# Fitting a Minibinder to a TetR-Family Regulator

The target is a TetR family transcriptional regulator from Pseudomonadota; the sequence shown may be one domain of it.

Target sequence: MESAFERVEPGARRANKRHILNCALECFDEQGLEATTIDTIRRRSQSSIGTIYHHFGNKEGLVAAIFLAALDDQLAQIEPAMQEAGNPRGAIAALVTTYMAWVTEQPKLARFMFQARALVAAGGFKSELDARNKRRFGSLLTYLVEGVEKGDIRALPRETYASLLIGQSENYCRAWLSGRVKGAPVEHAEVFAEAAWRAVST

Starting binder sequence: MTKEEIVQRFALKFYISLNESDEIVEDFLKENGMSYEELIEELEKIAKRLEKKLKNGDGDPEKIKMKYKAAKLLLKKVKKVKKRKQ

Predicted structure:
């Protein structure tokens, strides 16, 4: 099975970078973000301190690299599904279903993203995050405008669409990743896709 | 699509996207062969027409209000981008 890092950082030239990313993710998952140091990751990956700093700069850069790679892997799956959706309701279902399937297949990476979100958002990576968010909603945007124009989607405050569409799914995924619920997100994707549609439809 | 319809749809996309980059305006102008002045003129025309529709009770008021806000917001953005380029 190909890892998320193999999909977004392909090729033999990046094998060392991918190895460090995988080792770092395992360390963060086992010990938490705060407790894990670059030295912990050096020992796990059997890499030099110099090599890690060359690729990632510092711990914050390494955390951001993992976070951005996870976003890129999500986008690689969401974008084709959106292109094939055909209509606003289908696009919303594709968004929710693809996201919940991704979390189900990538629980360590998803858990990392929820833990690291605030650190990455507050850091010097705003432009990289904005670019990924633009891609994510760009695919959906044409369908949202179409739906509003045709009267299938409500004219709502513009800042509410993203939260209404994915917020309930994100909350369920967080509950599953913490062990508060047992059903994998993919098992309930249709429920949350319908909820997202009902949240914005006329 | 008429030029007015193209600009109106762009205003909605700009509004819902929450994207504030100057690039989105510049890309639109290039793709459609428009000047800043032409886009401003079209947006002012659109805003005036939508304001009249609201006054007359013509159509779905929530949708027209949204389109009006979108046109006004993009108009403000285009004027700002024009000023920075000059």
């Amino acid at each position: 099975m190909e890892s998320a890092f193999e999909r977004v950082e392909p090729g033999a030239r990046r094998a060392n970078k991918r190895h460090i990313l995988n080792c770092a993710l395992e360390c963060f998952d086992e010990q938490g973000l705060e407790a894990t140091t670059i030295d912990t990751i050096r020992r796990r990956s059997q890499s030099s301190i110099g090599t890690i700093y060359h690729h990632f700069g510092n711990k914050e850069g390494l955390v951001a690299a993992i976070f951005l790679a996870a976003l890129d892997d999500q986008l690689a799956q969401i974008e084709p599904a959106m292109q094939e959706a055909g209509n606003p309701r289908g696009a919303i279902a594709a968004l929710v279903t693809t996201y919940m399937a991704w979390v189900t297949e990538q629980p360590k990476l998803a858990r990392f993203m929820f833990q690291a979100r605030a650190l990455v958002a507050a850091g010097g990576f705003k432009s990289e995050l904005d670019a990924r968010n633009k891609r994510r909603f760009g695919s959906l945007l044409t369908y949202l405008v179409e739906g509003v124009e045709k009267g299938d989607i409500r004219a709502l405050p513009r800042e509410t669409y993203a939260s209404l569409l994915i917020g309930q799914s994100e909350n369920y995924c967080r509950a599953w990743l913490s062990g508060r619920v047992k059903g994998a997100p993919v098992e309930h994707a249709e429920v949350f896709a319908e909820a997202a549609w009902r949240a914005v439809s006329t | 699509m008429t030029k007015e319809e193209i600009v109106q749809r762009f205003a909605l996309k700009f509004y819902i996207s929450l994207n504030e980059s100057d690039e989105i305006v510049e890309d639109f102008l290039k793709e459609n062969g428009m000047s800043y002045e032409e886009l401003i003129e079209e947006l002012e025309k659109i805003a005036k027409r939508l304001e009249k529709k609201l006054k007359n009770g013509d159509g779905d008021p929530e949708k027209i209000k949204m389109k009006y806000k979108a046109a006004k917001l993009l108009l403000k953005k285009v004027k700002k981008v024009k000023k920075r380029k000059q």

Every structure and outcome described here was computed by a predictive model, and none has been tested in the laboratory.

## The end of helix 1 and position 63

The first mutant combined Tyr15→Trp/Leu18→Lys and was predicted to impair binding severely. In the reference, binder Tyr15, on helix 1, lay against target Arg158 and hydrogen-bonded to it through its backbone, while Leu18, in the following loop, rested on Arg158 and Glu159. The mutant could not be placed reliably, so its new contacts cannot be read. One likely factor is the lysine, which brings a positive charge close to Arg158, but the two mutations were not separated.

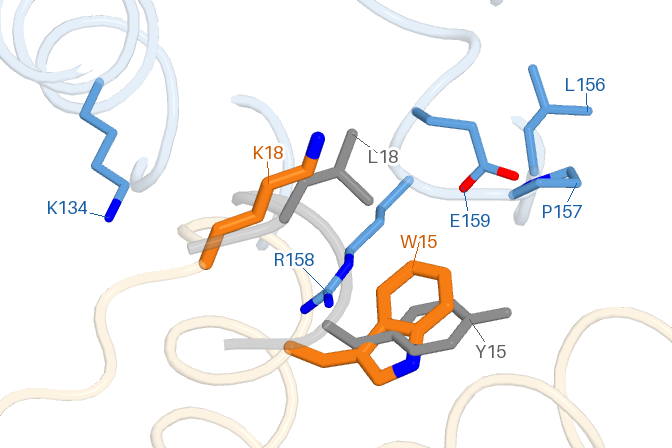
Tyr15→Trp/Leu18→Lys in close-up, with the old side chains gray, the new ones orange and target residues, including Arg158 and Glu159, blue. Each close-up shows one of several predicted models, with close polar atoms joined by dashes; the description keeps to bonds found in a majority of the models.

Lys63→Ser, on helix 4 of the binder, was predicted to be neutral, and the reference stayed as it was. Lys63 had lain against target Val148, its side chain hydrogen-bonding to the backbone of Glu149. Ser63 made only slight contact with Val148 and Ala155. The lost hydrogen bond was probably worth little overall.

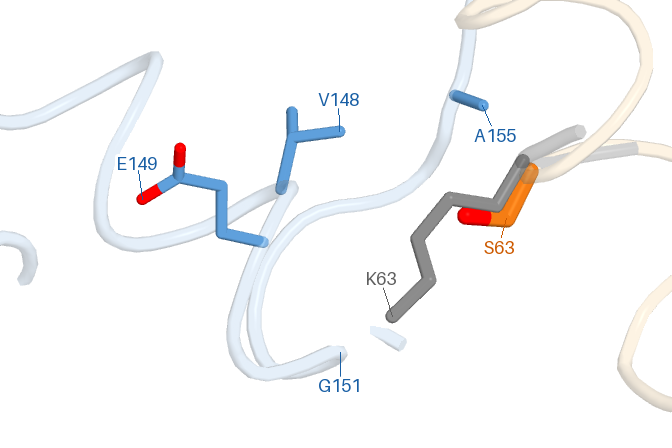
Lys63→Ser in close-up, near target residues Val148, Glu149 and Ala155.

Tyr15→Ser/Lys63→Phe was predicted to be strongly deleterious. The first mutation replaces the large aromatic ring beside target Arg158 with a small polar group; the second puts a bulky ring where Lys63 had met Val148 and Glu149. No dependable placement emerged for either new side chain. Since losing Lys63 had been tolerated in the serine mutant, the damage may come from the loss of Tyr15, the arrival of Phe63, or both.

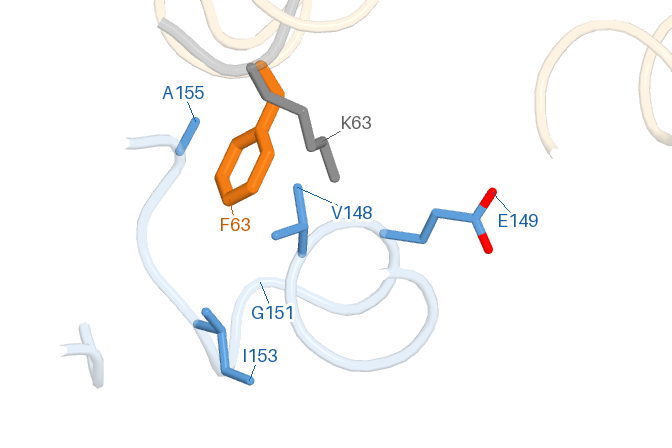
Lys63→Phe in close-up, with the mutant laid onto the earlier design's pose near target residues Val148, Glu149 and Ala155.

## Helix 4, from Glu62 to Leu73

Lys67→Gln was predicted to improve binding, and it was carried forward into a new reference. The position lies on helix 4, where neither the old lysine nor the new glutamine held a lasting contact with the target. The contacts therefore do not explain the gain.

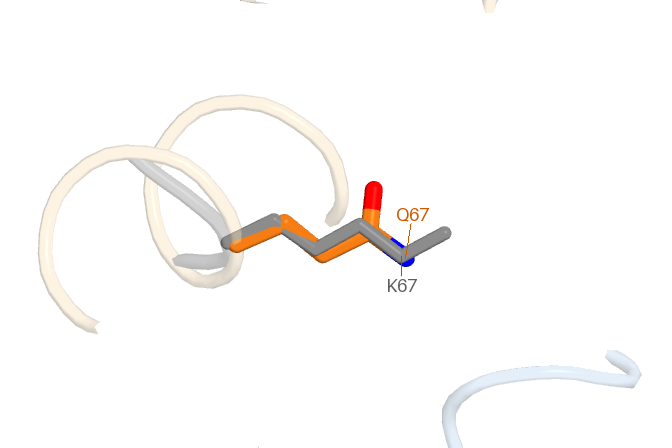
Lys67→Gln in close-up, with no target residue near enough to be drawn.

Glu62→Arg, also on helix 4, was predicted to be neutral, so the reference did not change. Both side chains only brushed target Ala155, a small residue with no charge to answer either one, which may be why reversing the charge mattered so little. Elsewhere, binder Ser17 lost its contact with target Leu141.

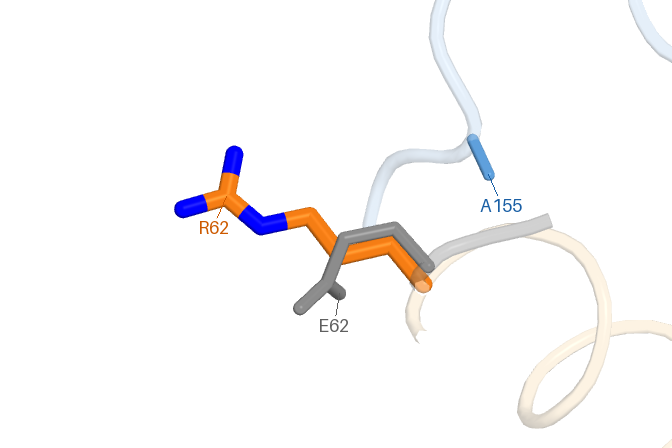
Glu62→Arg in close-up, beside target residue Ala155.

Leu18→Gln/Glu23→Gln/Lys63→His/Leu73→Gln was predicted to impair binding, though less drastically than the mutants at Tyr15. Gln18 kept its contact with target Arg158 but lost Glu159. His63 gave up the hydrogen bond to the backbone of Glu149 for one to that of Ile153, and touched Val148, Arg154 and Ala155. Gln73 gained a hydrogen bond to Arg158, which Leu73 had only grazed, and position 23 touched nothing lasting before or after. The new polar contacts evidently did not make up for what was lost, but the contacts do not show which mutation was to blame.

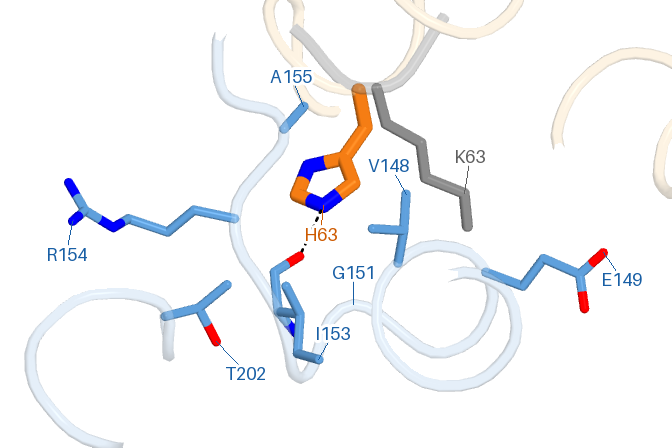
Lys63→His in close-up, near target residues Val148, Glu149, Ile153, Arg154 and Ala155.

## Helix 1 against Val145 and Val148

Leu12→Ala was predicted to be strongly deleterious. On helix 1, Leu12 had rested against target Val145 and Val148; Ala12 still reached Val145 but lost Val148. As this was the only change, the effect belongs to it: the shorter side chain probably leaves too little hydrophobic contact.

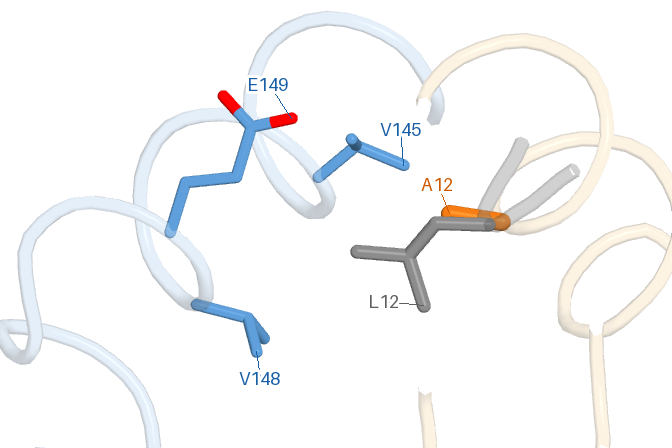
Leu12→Ala in close-up, near target residues Val145, Val148 and Glu149.

Tyr15→Met/Lys63→Arg was predicted to impair binding severely. Methionine is hydrophobic but lacks the aromatic ring that Tyr15 had set against target Arg158, while arginine keeps the positive charge of Lys63. The mutant's pose was too uncertain to show new contacts. Because the charge at 63 was preserved, the loss of the ring is the likelier cause, though this was not tested alone.

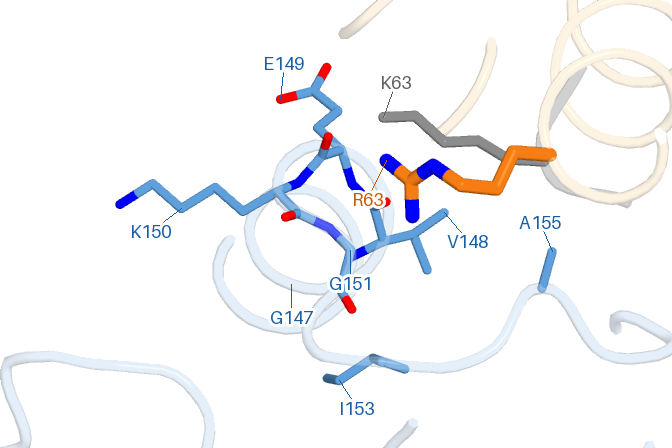
Lys63→Arg in close-up, with the mutant laid onto the earlier design's pose near target residues Val148, Glu149 and Ala155.

Arg9→Lys/Tyr15→His/Leu18→Val/Lys63→Ser was also predicted to be strongly deleterious. Arg9, on helix 1, had formed a salt bridge with target Glu149, a role that lysine's charge could in principle fill. Tyr15 and Leu18 had met Arg158, and Leu18 also Glu159. The model gave no trustworthy placement of the four new residues. Lys63→Ser had been neutral alone, so suspicion falls on the other three, without distinguishing them.

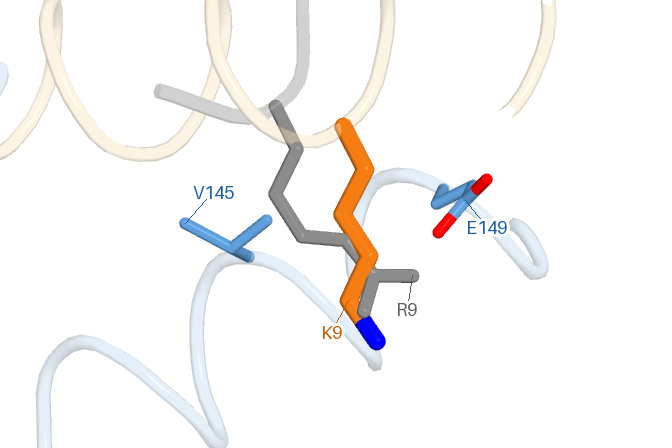
Arg9→Lys in close-up, near target residues Val145 and Glu149.

Leu12→Met/Lys63→Val was predicted to improve binding, and both mutations entered the new reference. Met12 kept the contact with target Val145 but not the one with Val148, which Val63 now covered from helix 4. Lys63's hydrogen bond to the backbone of Glu149 was gone. Elsewhere, binder Asp27 gained a salt bridge with Lys134 and Gln67 a hydrogen bond to Glu149, while Lys13 lost Val145. A hydrophobic side chain at 63 plausibly suits Val148, but the pair was tested only together.

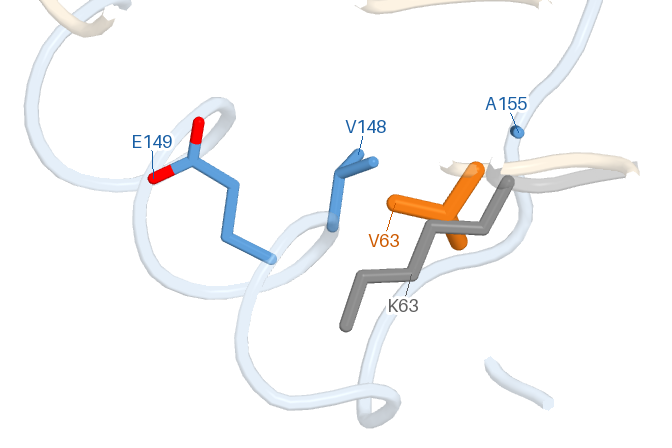
Lys63→Val in close-up, near target residues Val148, Glu149 and Ala155.

## From Glu149 to Asn133 and Lys134

Arg9→Lys/Asn19→Ile/Lys69→Asp/Lys83→Ala was predicted to be beneficial, and all four mutations were carried forward. Lys9 preserved the salt bridge with target Glu149. In the loop after helix 1, Asn19 had merely grazed Lys134, whereas Ile19 lay against both Asn133 and Lys134. Positions 69 and 83, on helix 4, had no lasting target contact before or after. The larger contact made by Ile19 may account for some of the gain, but its share is unknown.

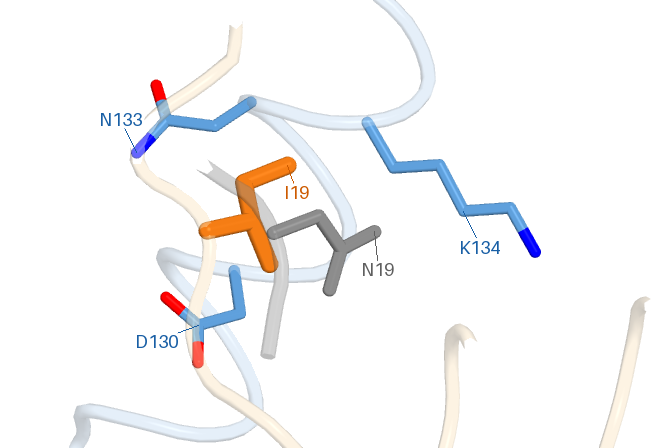
Asn19→Ile in close-up, near target residues Asp130, Asn133 and Lys134.

Gln8→Asn/Lys9→Tyr/Met12→Tyr/Ser17→Tyr, all on helix 1, was predicted to impair binding severely. Gln8 had only skimmed target Glu149, but Lys9 held a salt bridge with it, Met12 rested on Val145 and Ser17 on Leu141. The mutant had no reliable pose. Three bulky rings may be too much for this face of the helix, and tyrosine at 9 also removes the charge that paired with Glu149.

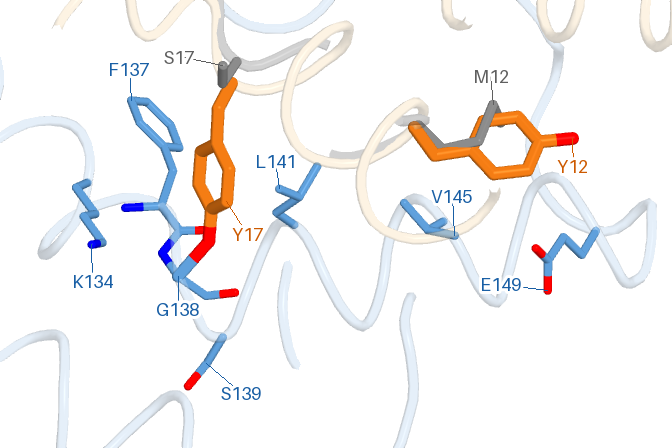
Ser17→Tyr and Met12→Tyr in close-up, near target residues Leu141, Val145 and Glu149.

Ser17→Ala/Leu18→Ala/Met66→Arg/Leu73→Arg was predicted to be strongly deleterious. Ser17 had touched target Leu141, Leu18 had covered Arg158 and Glu159, and Met66, on helix 4, had rested on Ala155 and Tyr161; Leu73 had just grazed Arg158. None of the replacements could be placed with confidence. A plausible reason is that arginine at 73 sets like charge near Arg158, but any of the four could have contributed.

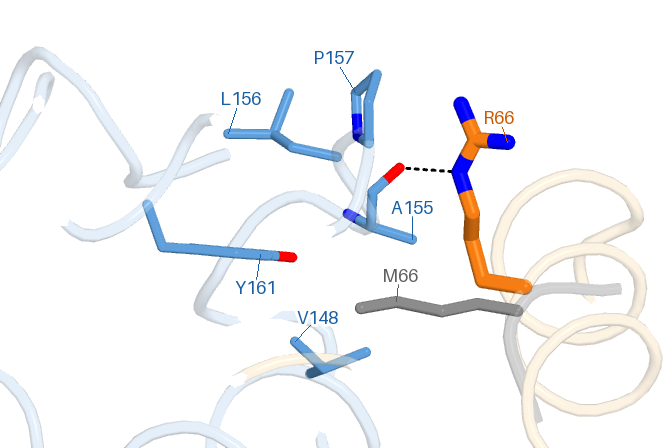
Met66→Arg in close-up, near target residues Val148, Ala155 and Tyr161.

Lys9→Leu/Phe14→Leu/Tyr15→Lys/Asp27→Val was predicted to impair binding severely. The reference had salt bridges from Lys9 to target Glu149 and from Asp27, on helix 2, to Lys134. Tyr15 held Arg158, which Phe14 only grazed. The new contacts remained unresolved. The mutations remove both charged partners, a likely though unisolated cause.

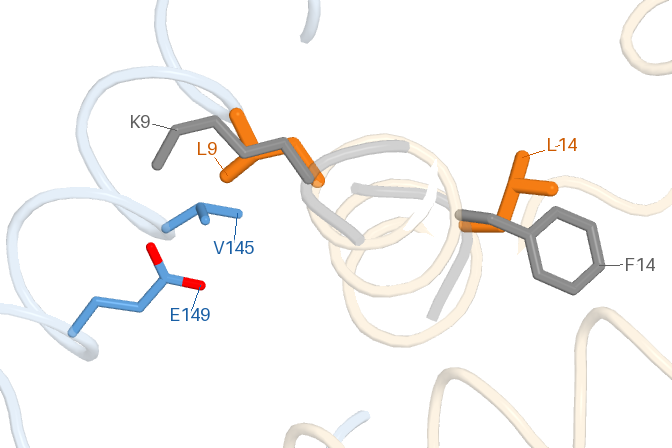
Lys9→Leu and Phe14→Leu in close-up, with the mutant laid onto the earlier design's pose near target residues Val145 and Glu149.

## Helix 1, its loop and Gln67

Lys13→Glu/Tyr15→Trp was predicted to be strongly deleterious, even though many contacts survived. Glu13 kept the hydrogen bond to target Thr142 but lost Leu141. Trp15 kept the backbone hydrogen bond and the contact with Arg158, and added Pro157. Ile16 gained Leu144 and Met66 gained Val148, yet Lys9 lost its salt bridge with Glu149. That lost charge pairing may have outweighed the gains, though the contacts do not settle it.

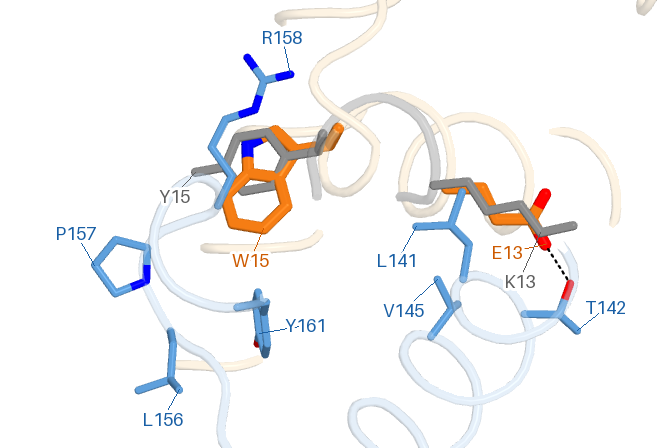
Lys13→Glu and Tyr15→Trp in close-up, near target residues Leu141, Thr142, Pro157 and Arg158.

Ser21→Asp, in the loop before helix 2, was predicted to be neutral, leaving the reference in place. Ser21 had only skimmed target Asp130; Asp21 lay against it, with two negative charges close together. Binder Ile24 meanwhile gained contact with Lys134. The repulsion and the added contact may roughly cancel.

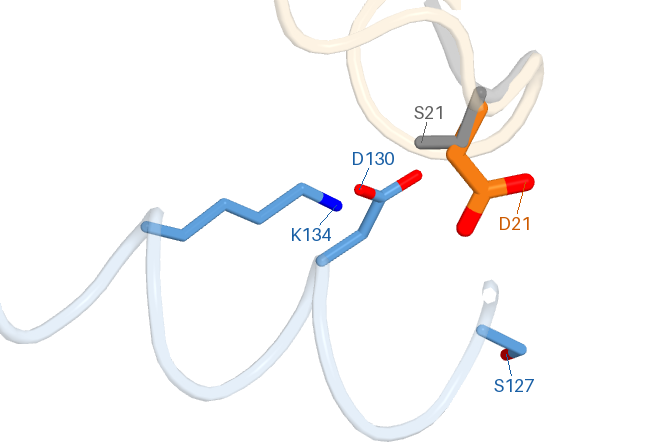
Ser21→Asp in close-up, near target residues Ser127, Asp130 and Lys134.

Ser17→Lys/Gln67→Leu was predicted to impair binding severely. Ser17 had rested on target Leu141, and Gln67 had hydrogen-bonded to Glu149. The mutant's placement was too doubtful to show what replaced them. Leucine cannot form that side-chain hydrogen bond, and this may have hurt, but lysine at 17 is an equally open suspect.

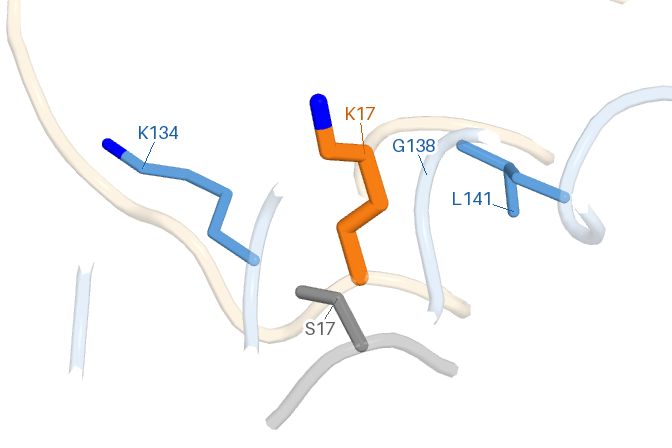
Ser17→Lys in close-up, near target residues Lys134, Gly138 and Leu141.

The best design overall is therefore the reference that carries Arg9→Lys, Leu12→Met, Asn19→Ile, Lys63→Val, Lys67→Gln, Lys69→Asp and Lys83→Ala. It is predicted to bind far better than the starting design.

Final binder sequence: MTKEEIVQKFAMKFYISLIESDEIVEDFLKENGMSYEELIEELEKIAKRLEKKLKNGDGDPEVIKMQYDAAKLLLKKVKKVKARKQ

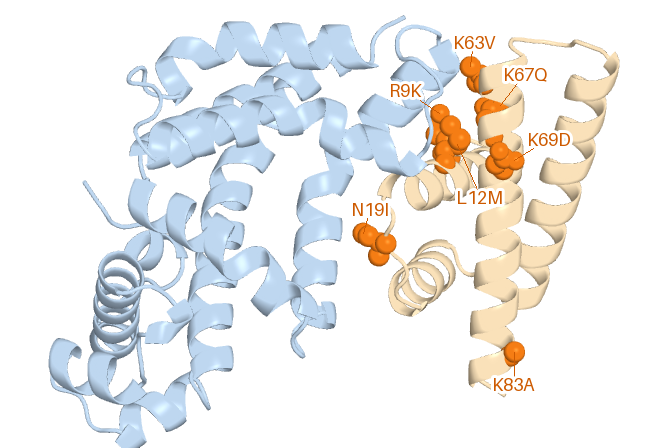
The whole final complex, with the target pale blue, the binder pale orange and the side chains that differ from the start shown as orange spheres.

## What this target wants from a binder

The predictions favor a hydrophobic core facing target Val145 and Val148. Position 12 needs a side chain with reach: leucine and methionine served, while alanine alone was costly. Position 63 tolerates serine, and valine did well alongside Met12. Met66, against Ala155 and Tyr161, is best left hydrophobic, though arginine was tried there only in company.

Around that core, position 9 should carry a positive charge for Glu149; arginine and lysine both formed the salt bridge. Asp27 offers Lys134 the opposite charge, and isoleucine at 19 appears to suit the neighboring surface. Glutamine is favored at 67, where it replaced lysine to advantage on its own.

Tyr15 and Leu18, beside Arg158, are best kept. Every mutant that changed either was predicted to bind worse, but always with other mutations present, so neither position's importance is isolated. The same caution applies to Ser17 beside Leu141, where alanine, tyrosine and lysine all appeared in failing combinations. What to avoid, then, is shortening position 12, removing the charge at 9, and, more tentatively, placing positive charge near Arg158 or disturbing several helix 1 contacts at once.